# Fitting a minibinder to translation initiation factor IF-1

The surface in question is a patch of beta strands and neighboring loops on bacterial translation initiation factor IF-1. It mixes hydrophobic side chains with acidic ones, and the binder set against it is a helical miniprotein of 94 residues.

Target sequence: MRKPRRSSGGGSRGKGRPPREREERAPKEDVIEIDGVVAETLPNAMFRVEIEGGHKVLAHISGKMRMNFIRILPGDAVKVELSPYDLTRGRITSRYK

Starting binder sequence: NGIEKRNKEAVKEIIEILSAAFRSRWDVMDKKELKRYLKKNLKVLFEDLKKKGLDLKKYEKFAAKVVREELPDPEIRKGFLEVLKQAREEVANE

Predicted structure:
């Protein structure tokens, strides 16, 4: 006469913080990400960045970094986005510590 | 002609850059993470070529020639070429 009615399909854990997962974000524009080191500062808020392999690209800082007053100095390790449409120019999106 | 030459030169430069990064990180980075990094960037390249309506297999063959020139170490070269093929296949199937 007793009939348990537990949904066995739950399996959810009601404890703990839910994890963050952002792996399926479709990018608006396809860019290549590469690390580099700032070689020199240039006029008009531009920077020459030496990426791995000795290639040099001309990069500007992202608007977000500019709004946060991030300073970029020679020797800084940075992440650079390159567009397949123009590999001579890039955008610095972060400064590594 | 002029457009195809420009496309090949762009691919050549991207492959040279990624080859240098792959080689420099080979001994200091986890191989699964390194290959994932490489695949992500190669997929950007193949997506761009696909959007242009270009033959992905043709450009993979061209990229492979560049890799063989840039990566003399056979183990590193084999690793790169495996990921290059995987990236092309994944984009072709999307």
């Amino acid at each position: 006469m007793r009939k348990p009615r537990r949904s066995s399909g739950g399996g959810s854990r009601g404890k703990g913080r839910p994890p963050r997962e952002r792996e399926e974000r479709a990018p608006k524009e396809d860019v290549i990400e590469i690390d580099g080191v700032v070689a020199e500062t240039l006029p008009n808020a531009m920077f020459r960045v030496e990426i791995e392999g000795g290639h040099k690209v001309l990069a500007h800082i992202s608007g977000k970094m500019r709004m946060n007053f991030i300073r970029i100095l020679p020797g800084d390790a940075v992440k650079v986005e390159l567009s397949p449409y123009d590999l001579t120019r890039g955008r610095i999106t972060s400064r590594y510590k | 002609n002029g457009i195809e030459k420009r496309n090949k030169e762009a691919v050549k430069e991207i492959i040279e850059i990624l080859s240098a990064a792959f080689r420099s990180r080979w001994d200091v980075m986890d191989k699964k993470e390194l290959k994932r990094y490489l695949k992500k960037n190669l997929k950007v390249l193949f997506e761009d070529l696909k959007k242009k309506g270009l033959d992905l297999k043709k450009y993979e063959k061209f990229a492979a020639k560049v890799v063989r020139e840039e990566l003399p170490d056979p183990e590193i070269r084999k690793g790169f070429l495996e990921v290059l093929k995987q990236a092309r296949e994944e984009v072709a199937n999307e």

On the target, the strands supply Ile32, Glu33, Ile34, Asp35, Ile51 and His55, while the loops supply Asp30, Val31, Glu52, Gly53 and the stretch from Pro84 to Leu87. All structures and binding effects here are computed, not measured, and may be mistaken.

Each design makes one substitution in the current lead, the best binder so far, and is compared with it. The starting sequence is the first lead.

## Design 1: I17N

Ile17 sits in the binder's first helix, and its contacts are unknown because the starting binder cannot be placed reliably on the target. What is the predicted verdict on I17N?

Detrimental, so the lead stays. The variant has no reliable placement either, leaving no contacts to explain the result.

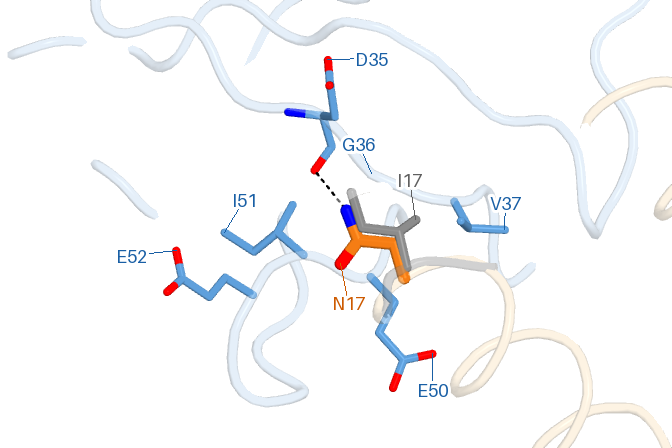
I17N near target residues Asp35, Ile51 and Glu52, with the old binder laid onto the new pose, the old side chain gray, the new one orange and target residues blue. The close-ups each come from a single predicted structure, whose polar contacts are dashed; the text goes by what most predictions agree on, which may be fewer bonds.

## Design 2: I14W

Binder Ile14, also in the first helix, likewise has no assignable contacts. In predicted binding, is I14W an improvement or a regression over the current lead?

A regression, and Ile14 is kept. The binder's position remains uncertain, so the structure offers no reason.

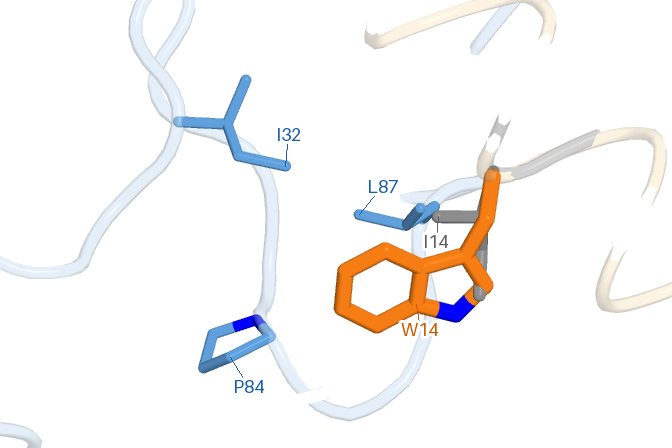
I14W beside target Ile32, Pro84 and Leu87, with the old binder laid onto the new pose.

## Design 3: E47R

Glu47 lies in the binder's second helix, with no dependable contacts in the lead. Does E47R leave predicted binding increased, decreased or unchanged?

Greatly increased, and this design becomes the current lead. The binder now adopts a well-defined position, although Arg47 only grazes target Asp30. So light a touch hardly explains the gain. Reversing the charge probably removes a repulsion from this acidic part of the target.

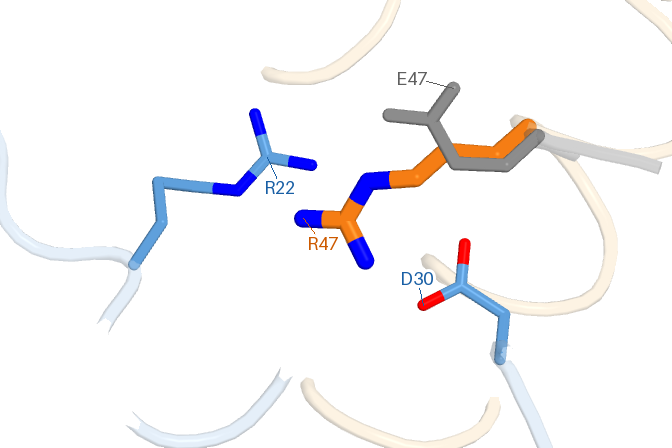
E47R with target Arg22 and Asp30.

## Design 4: V44W

Val44, in the binder's second helix, nestles against target Asp30, Val31, Ile32 and Pro84. What is the predicted effect of V44W on binding?

Negative. The loss is large, and Val44 stays. The variant no longer docks convincingly, which suggests that an indole ring is too bulky for the space valine fills.

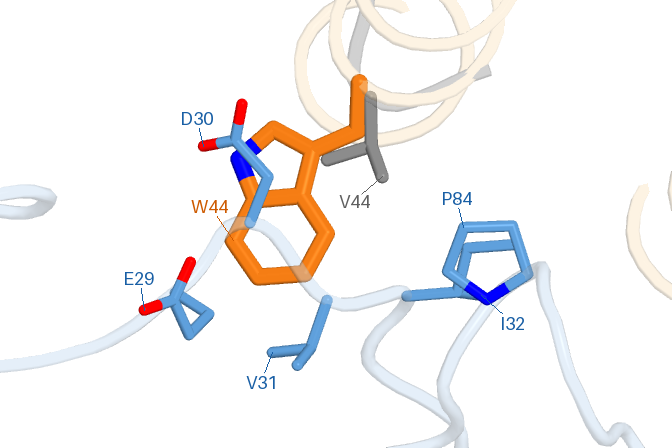
V44W laid onto the earlier design's pose, among target Glu29, Asp30, Val31, Ile32 and Pro84.

## Design 5: I17H

In the current lead, binder Ile17 rests on target Ile34, Ile51 and His55. Is I17H expected to strengthen or weaken the complex?

To weaken it severely, so the lead stands. No trustworthy binding position remains. Histidine and the earlier asparagine are both more polar than isoleucine, and probably neither suits the hydrophobic patch formed by the target's isoleucines.

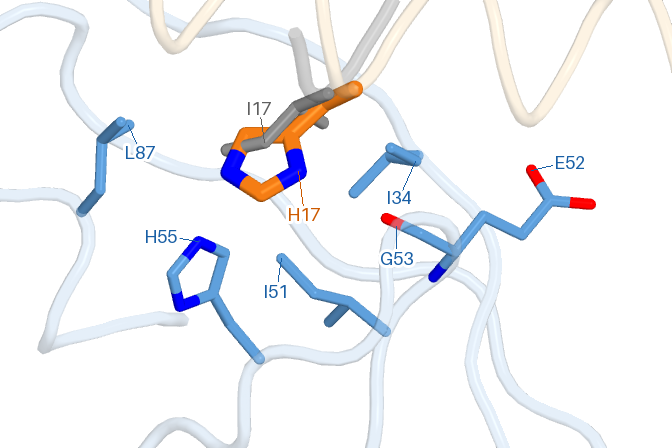
I17H with target residues including Ile34, Ile51 and His55.

## Design 6: V44I

Isoleucine adds one carbon to binder Val44, where it meets target Asp30, Val31, Ile32 and Pro84. Does V44I weaken the modelled interaction?

Yes, sharply, and valine is retained. The binder again loses its defined position. Isoleucine shares valine's hydrophobicity and beta branching, so its extra size is the likely problem.

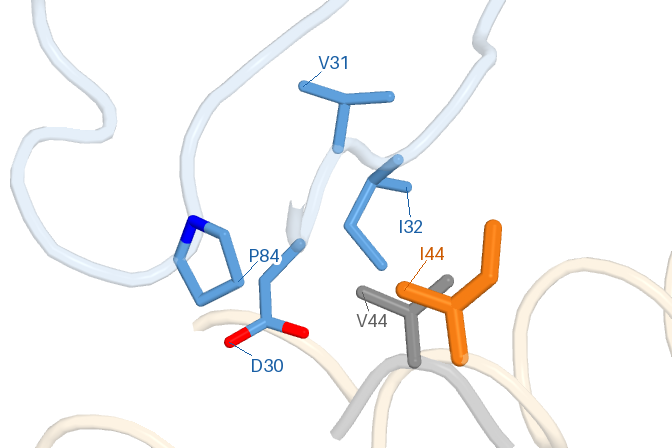
V44I amid target Asp30, Val31, Ile32 and Pro84.

## Design 7: A10R

Ala10, in the binder's first helix, just brushes target Leu87. What is the computed verdict on A10R?

Beneficial, and it joins E47R in the current lead. Arg10 lies against target Leu87 and hydrogen-bonds to the backbone of target Pro84. Elsewhere, binder Arg47 now forms a salt bridge with target Asp30. Arginine seems to suit this loop because its long stem can cover a hydrophobic side chain while its tip reaches a backbone carbonyl.

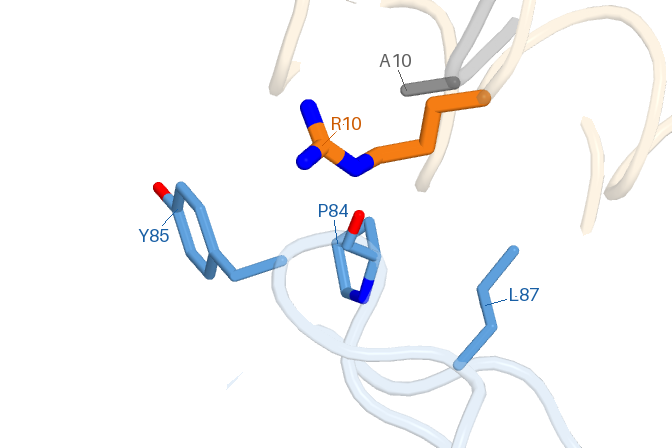
A10R beside target Pro84, Tyr85 and Leu87.

## Design 8: N41Q

Asn41, in the binder's second helix, touches target Ile32 and hydrogen-bonds to the backbone of target Glu33. Is N41Q a predicted improvement or a regression?

Neither; it performs about on par and is not carried forward. Gln41 keeps the hydrogen bond but loses contact with target Ile32, while binder Lys52 comes to rest on target Tyr85. Either neutral amide appears able to pair with the target's backbone here.

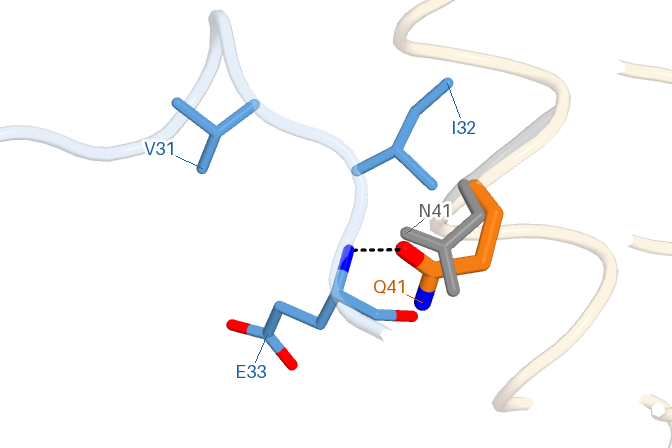
N41Q alongside target Val31, Ile32 and Glu33.

## Design 9: I14T

Binder Ile14 now sits against target Ile32, Pro84 and Leu87. With T in its place, is computed binding of the I14T design increased, decreased or unchanged?

Decreased, so Ile14 stays. Thr14 reaches only target Ile32. Binder Ile17 also parts from target His55, and binder Asp48 from target Pro84. The smaller, more polar threonine probably cannot span the gap between the target's strand and loop.

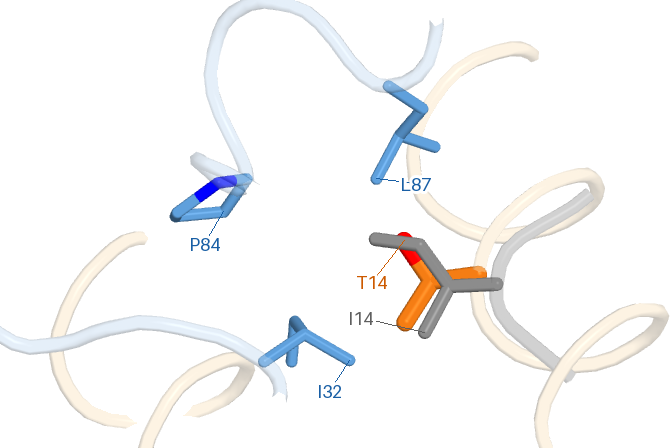
I14T with target Ile32, Pro84 and Leu87.

## Design 10: E16A

Glu16, in the binder's first helix, makes only glancing contact with target His55. What is the expected effect of E16A on binding?

Neutral, and the lead is unchanged. Ala16 has no consistent contact with the target. Binder Ile17 loses target His55, and binder Arg47 loses its salt bridge to target Asp30, with little apparent cost. Position 16 seems peripheral, and the benefit of E47R may owe more to charge than to one particular salt bridge.

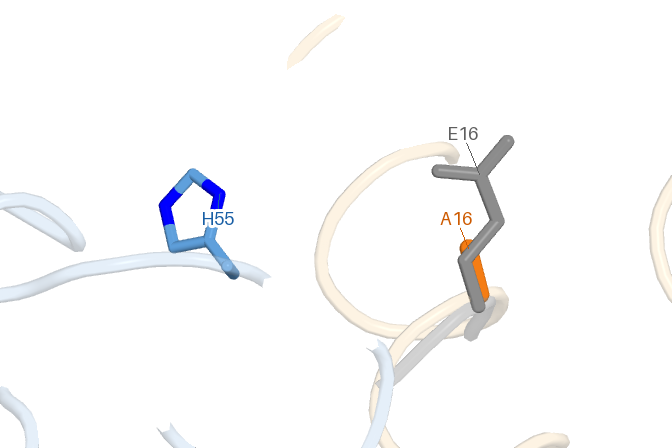
E16A near target His55.

## Design 11: V44L

Leucine is longer than binder Val44 and branches farther from the backbone, at the spot bordered by target Asp30, Val31, Ile32 and Pro84. Does V44L strengthen or weaken the predicted complex?

It weakens it greatly, and Val44 remains. Leu44 contacts target Glu29 and Val31, giving up the rest of valine's partners. Binder Ala21 leaves target Glu52, and the bridge from binder Arg47 to target Asp30 breaks. As with tryptophan and isoleucine, extra bulk probably keeps the helix from seating closely.

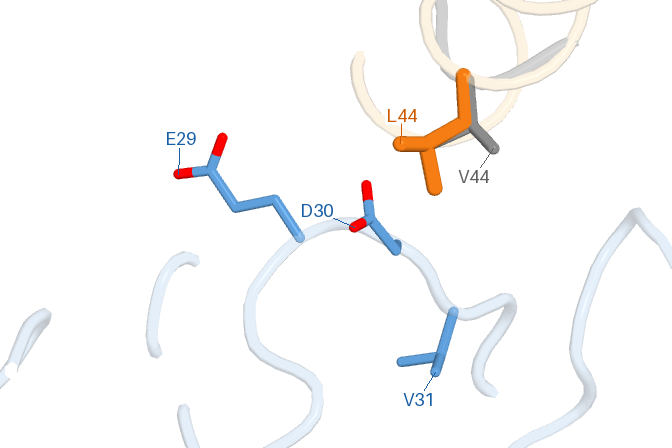
V44L by target Glu29, Asp30 and Val31, with the old binder laid onto the new pose.

## Design 12: N41L

Leucine is close in size to binder Asn41, which contacts target Ile32 and the backbone of target Glu33. Is N41L predicted to weaken the interaction?

Yes, by a wide margin, so Asn41 is kept. The variant finds no clear position on the target. Leucine's side chain cannot hydrogen-bond, and it would likely cover a polar backbone group without giving it a partner.

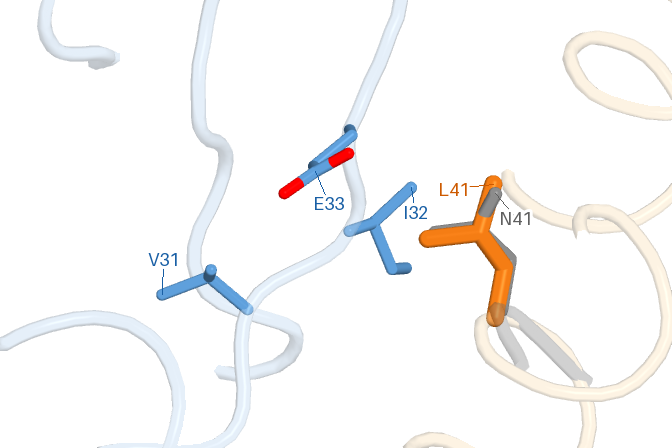
N41L laid onto the earlier design's pose, next to target Val31, Ile32 and Glu33.

## Design 13: I14W

This substitution returns in a lead carrying A10R and E47R, where binder Ile14 meets target Ile32, Pro84 and Leu87. What is the predicted verdict on I14W in this setting?

Strongly detrimental, and the lead holds. The binder can no longer be placed with confidence. Tryptophan is hydrophobic, but its broad, rigid ring probably does not fit where isoleucine does.

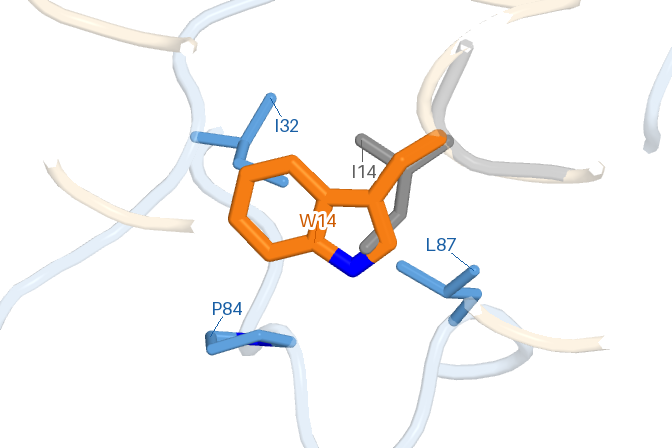
I14W laid onto the earlier design's pose, with target Ile32, Pro84 and Leu87.

## Design 14: I14E

Glutamate now replaces binder Ile14 opposite target Ile32, Pro84 and Leu87. In modelled binding, is I14E an improvement or a regression?

A large regression, and it is set aside. No dependable arrangement of the complex emerges. Burying a carboxylate among nonpolar side chains is costly, which likely accounts for the loss. Together with threonine and tryptophan, it suggests that position 14 needs both hydrophobicity and moderate size.

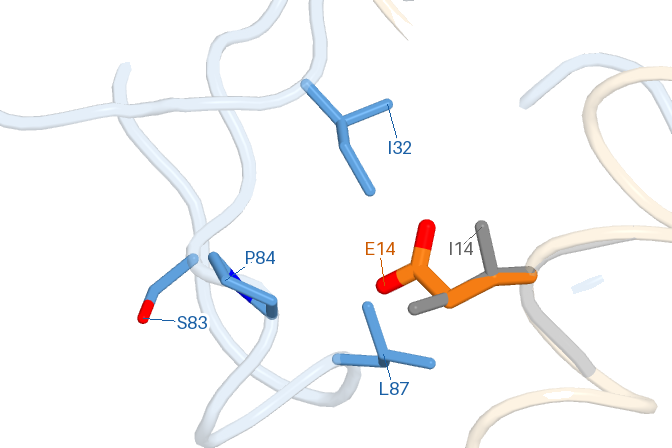
I14E laid onto the earlier design's pose, near target Ile32, Ser83, Pro84 and Leu87.

## Design 15: D48M

Asp48, in the binder's second helix, lies against target Pro84 and Tyr85 and hydrogen-bonds to the latter. Does D48M leave expected binding increased, decreased or unchanged?

Increased, and D48M enters the current lead. Met48 gives up the hydrogen bond but still contacts both residues. Target Tyr85 also gains a backbone hydrogen bond from binder Arg10 and a contact with binder Lys52. A flexible, nonpolar side chain probably suits the proline and tyrosine rings better than a charged one.

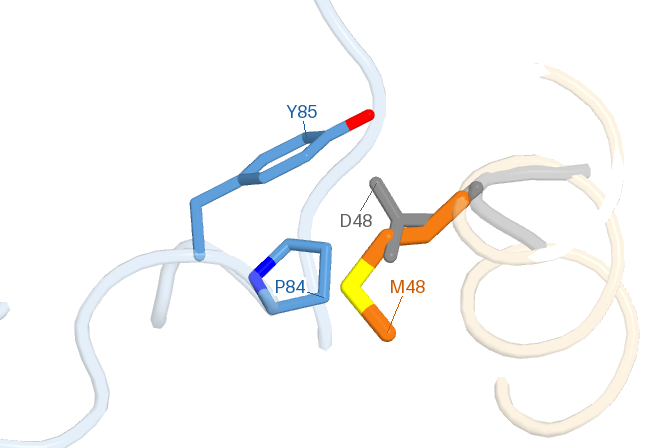
D48M against target Pro84 and Tyr85.

## Design 16: N41E

Binder Asn41 still touches target Ile32 and bonds to the backbone of target Glu33. What is the computed effect of N41E on binding?

Negative. The drop is steep, and Asn41 stays. Glu41 keeps those contacts, and binder Lys51 even gains a salt bridge to target Asp30, but the new carboxylate presses close to that of target Glu33. Since the similarly shaped glutamine is tolerated, charge repulsion is the likely cause.

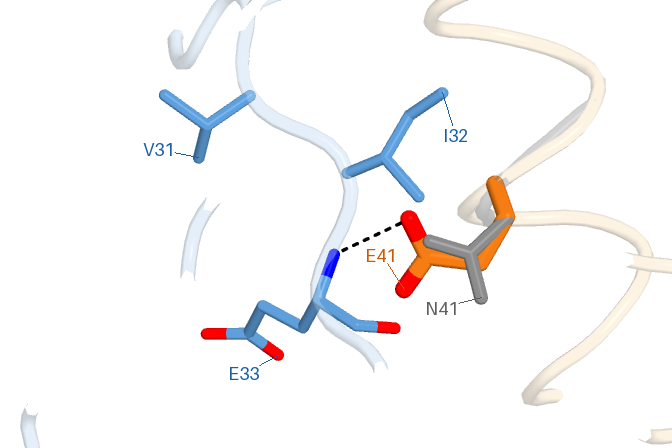
N41E beside target Val31, Ile32 and Glu33, with the old binder laid onto the new pose.

## Design 17: R10I

Binder Arg10 hydrogen-bonds to the backbone of target Pro84 and Tyr85 and leans on target Tyr85 and Leu87. Does R10I strengthen or weaken the modelled complex?

It weakens it, so Arg10 is retained. Ile10 only skims target Pro84 and Leu87. Like the original alanine, it seems to lack the reach and the hydrogen-bond donors to engage this loop.

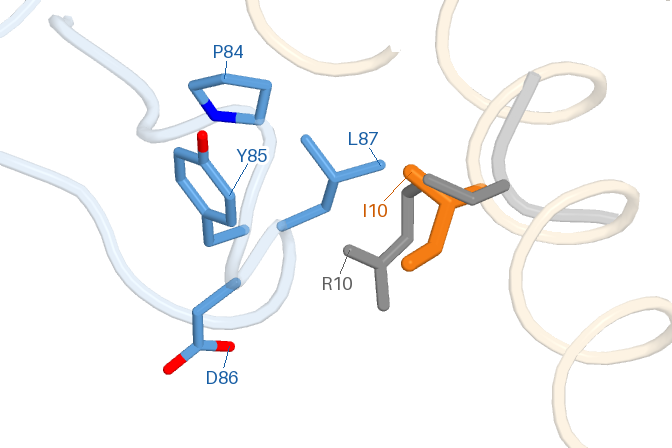
R10I with target Pro84, Tyr85, Asp86 and Leu87.

## Design 18: M48F

Binder Met48 covers target Pro84 and Tyr85. Is M48F expected to weaken the interaction?

No, the predicted interaction is essentially unaffected, and Met48 stays. Phe48 contacts the same residues, though binder Lys52 loses touch with target Tyr85. This position appears to accept nonpolar side chains of quite different shapes.

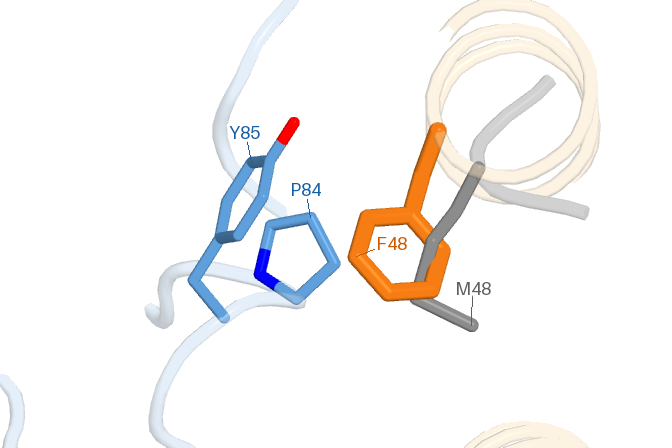
M48F beside target Pro84 and Tyr85.

## What the target wants from a binder

The best design overall carries A10R, E47R and D48M. It is predicted to bind far better than the start, with a confidently modelled interface.

Final binder sequence: NGIEKRNKERVKEIIEILSAAFRSRWDVMDKKELKRYLKKNLKVLFRMLKKKGLDLKKYEKFAAKVVREELPDPEIRKGFLEVLKQAREEVANE

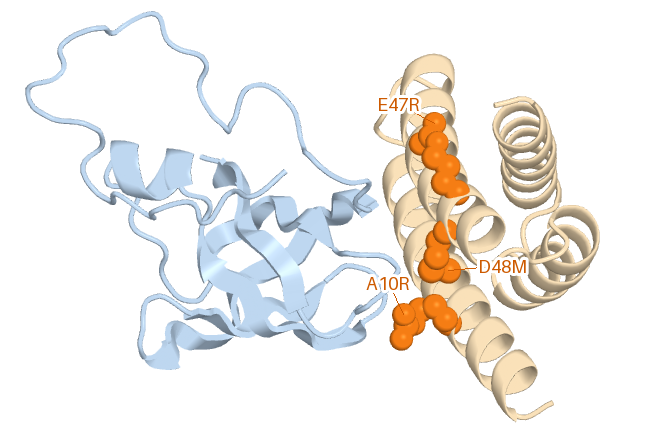
The whole final complex, with the target pale blue, the binder pale orange and the side chains that differ from the start as orange spheres.

The predictions favor a closely fitted hydrophobic center. Binder Ile14 spans target Ile32, Pro84 and Leu87, and binder Ile17 covers target Ile34 and Ile51. Binder position 44 favors the compact valine over every larger residue tried, whereas position 48 takes methionine or phenylalanine against target Pro84 and Tyr85.

Around that center, they favor hydrogen bonds to the target's backbone, from a neutral amide at binder position 41 and a long arginine at position 10. They also favor positive charge facing the target's acids, as with binder Arg47 near target Asp30. In the final model, binder Lys40 pairs with target Glu33, and binder Arg25 with target Asp35 and Glu52, although no substitution tests either position.

On the binder, the predictions argue against added bulk at 14 or 44, polar side chains at 14 or 17, loss of hydrogen bonding at 10 or 41, and acidic side chains at 41, 47 or 48.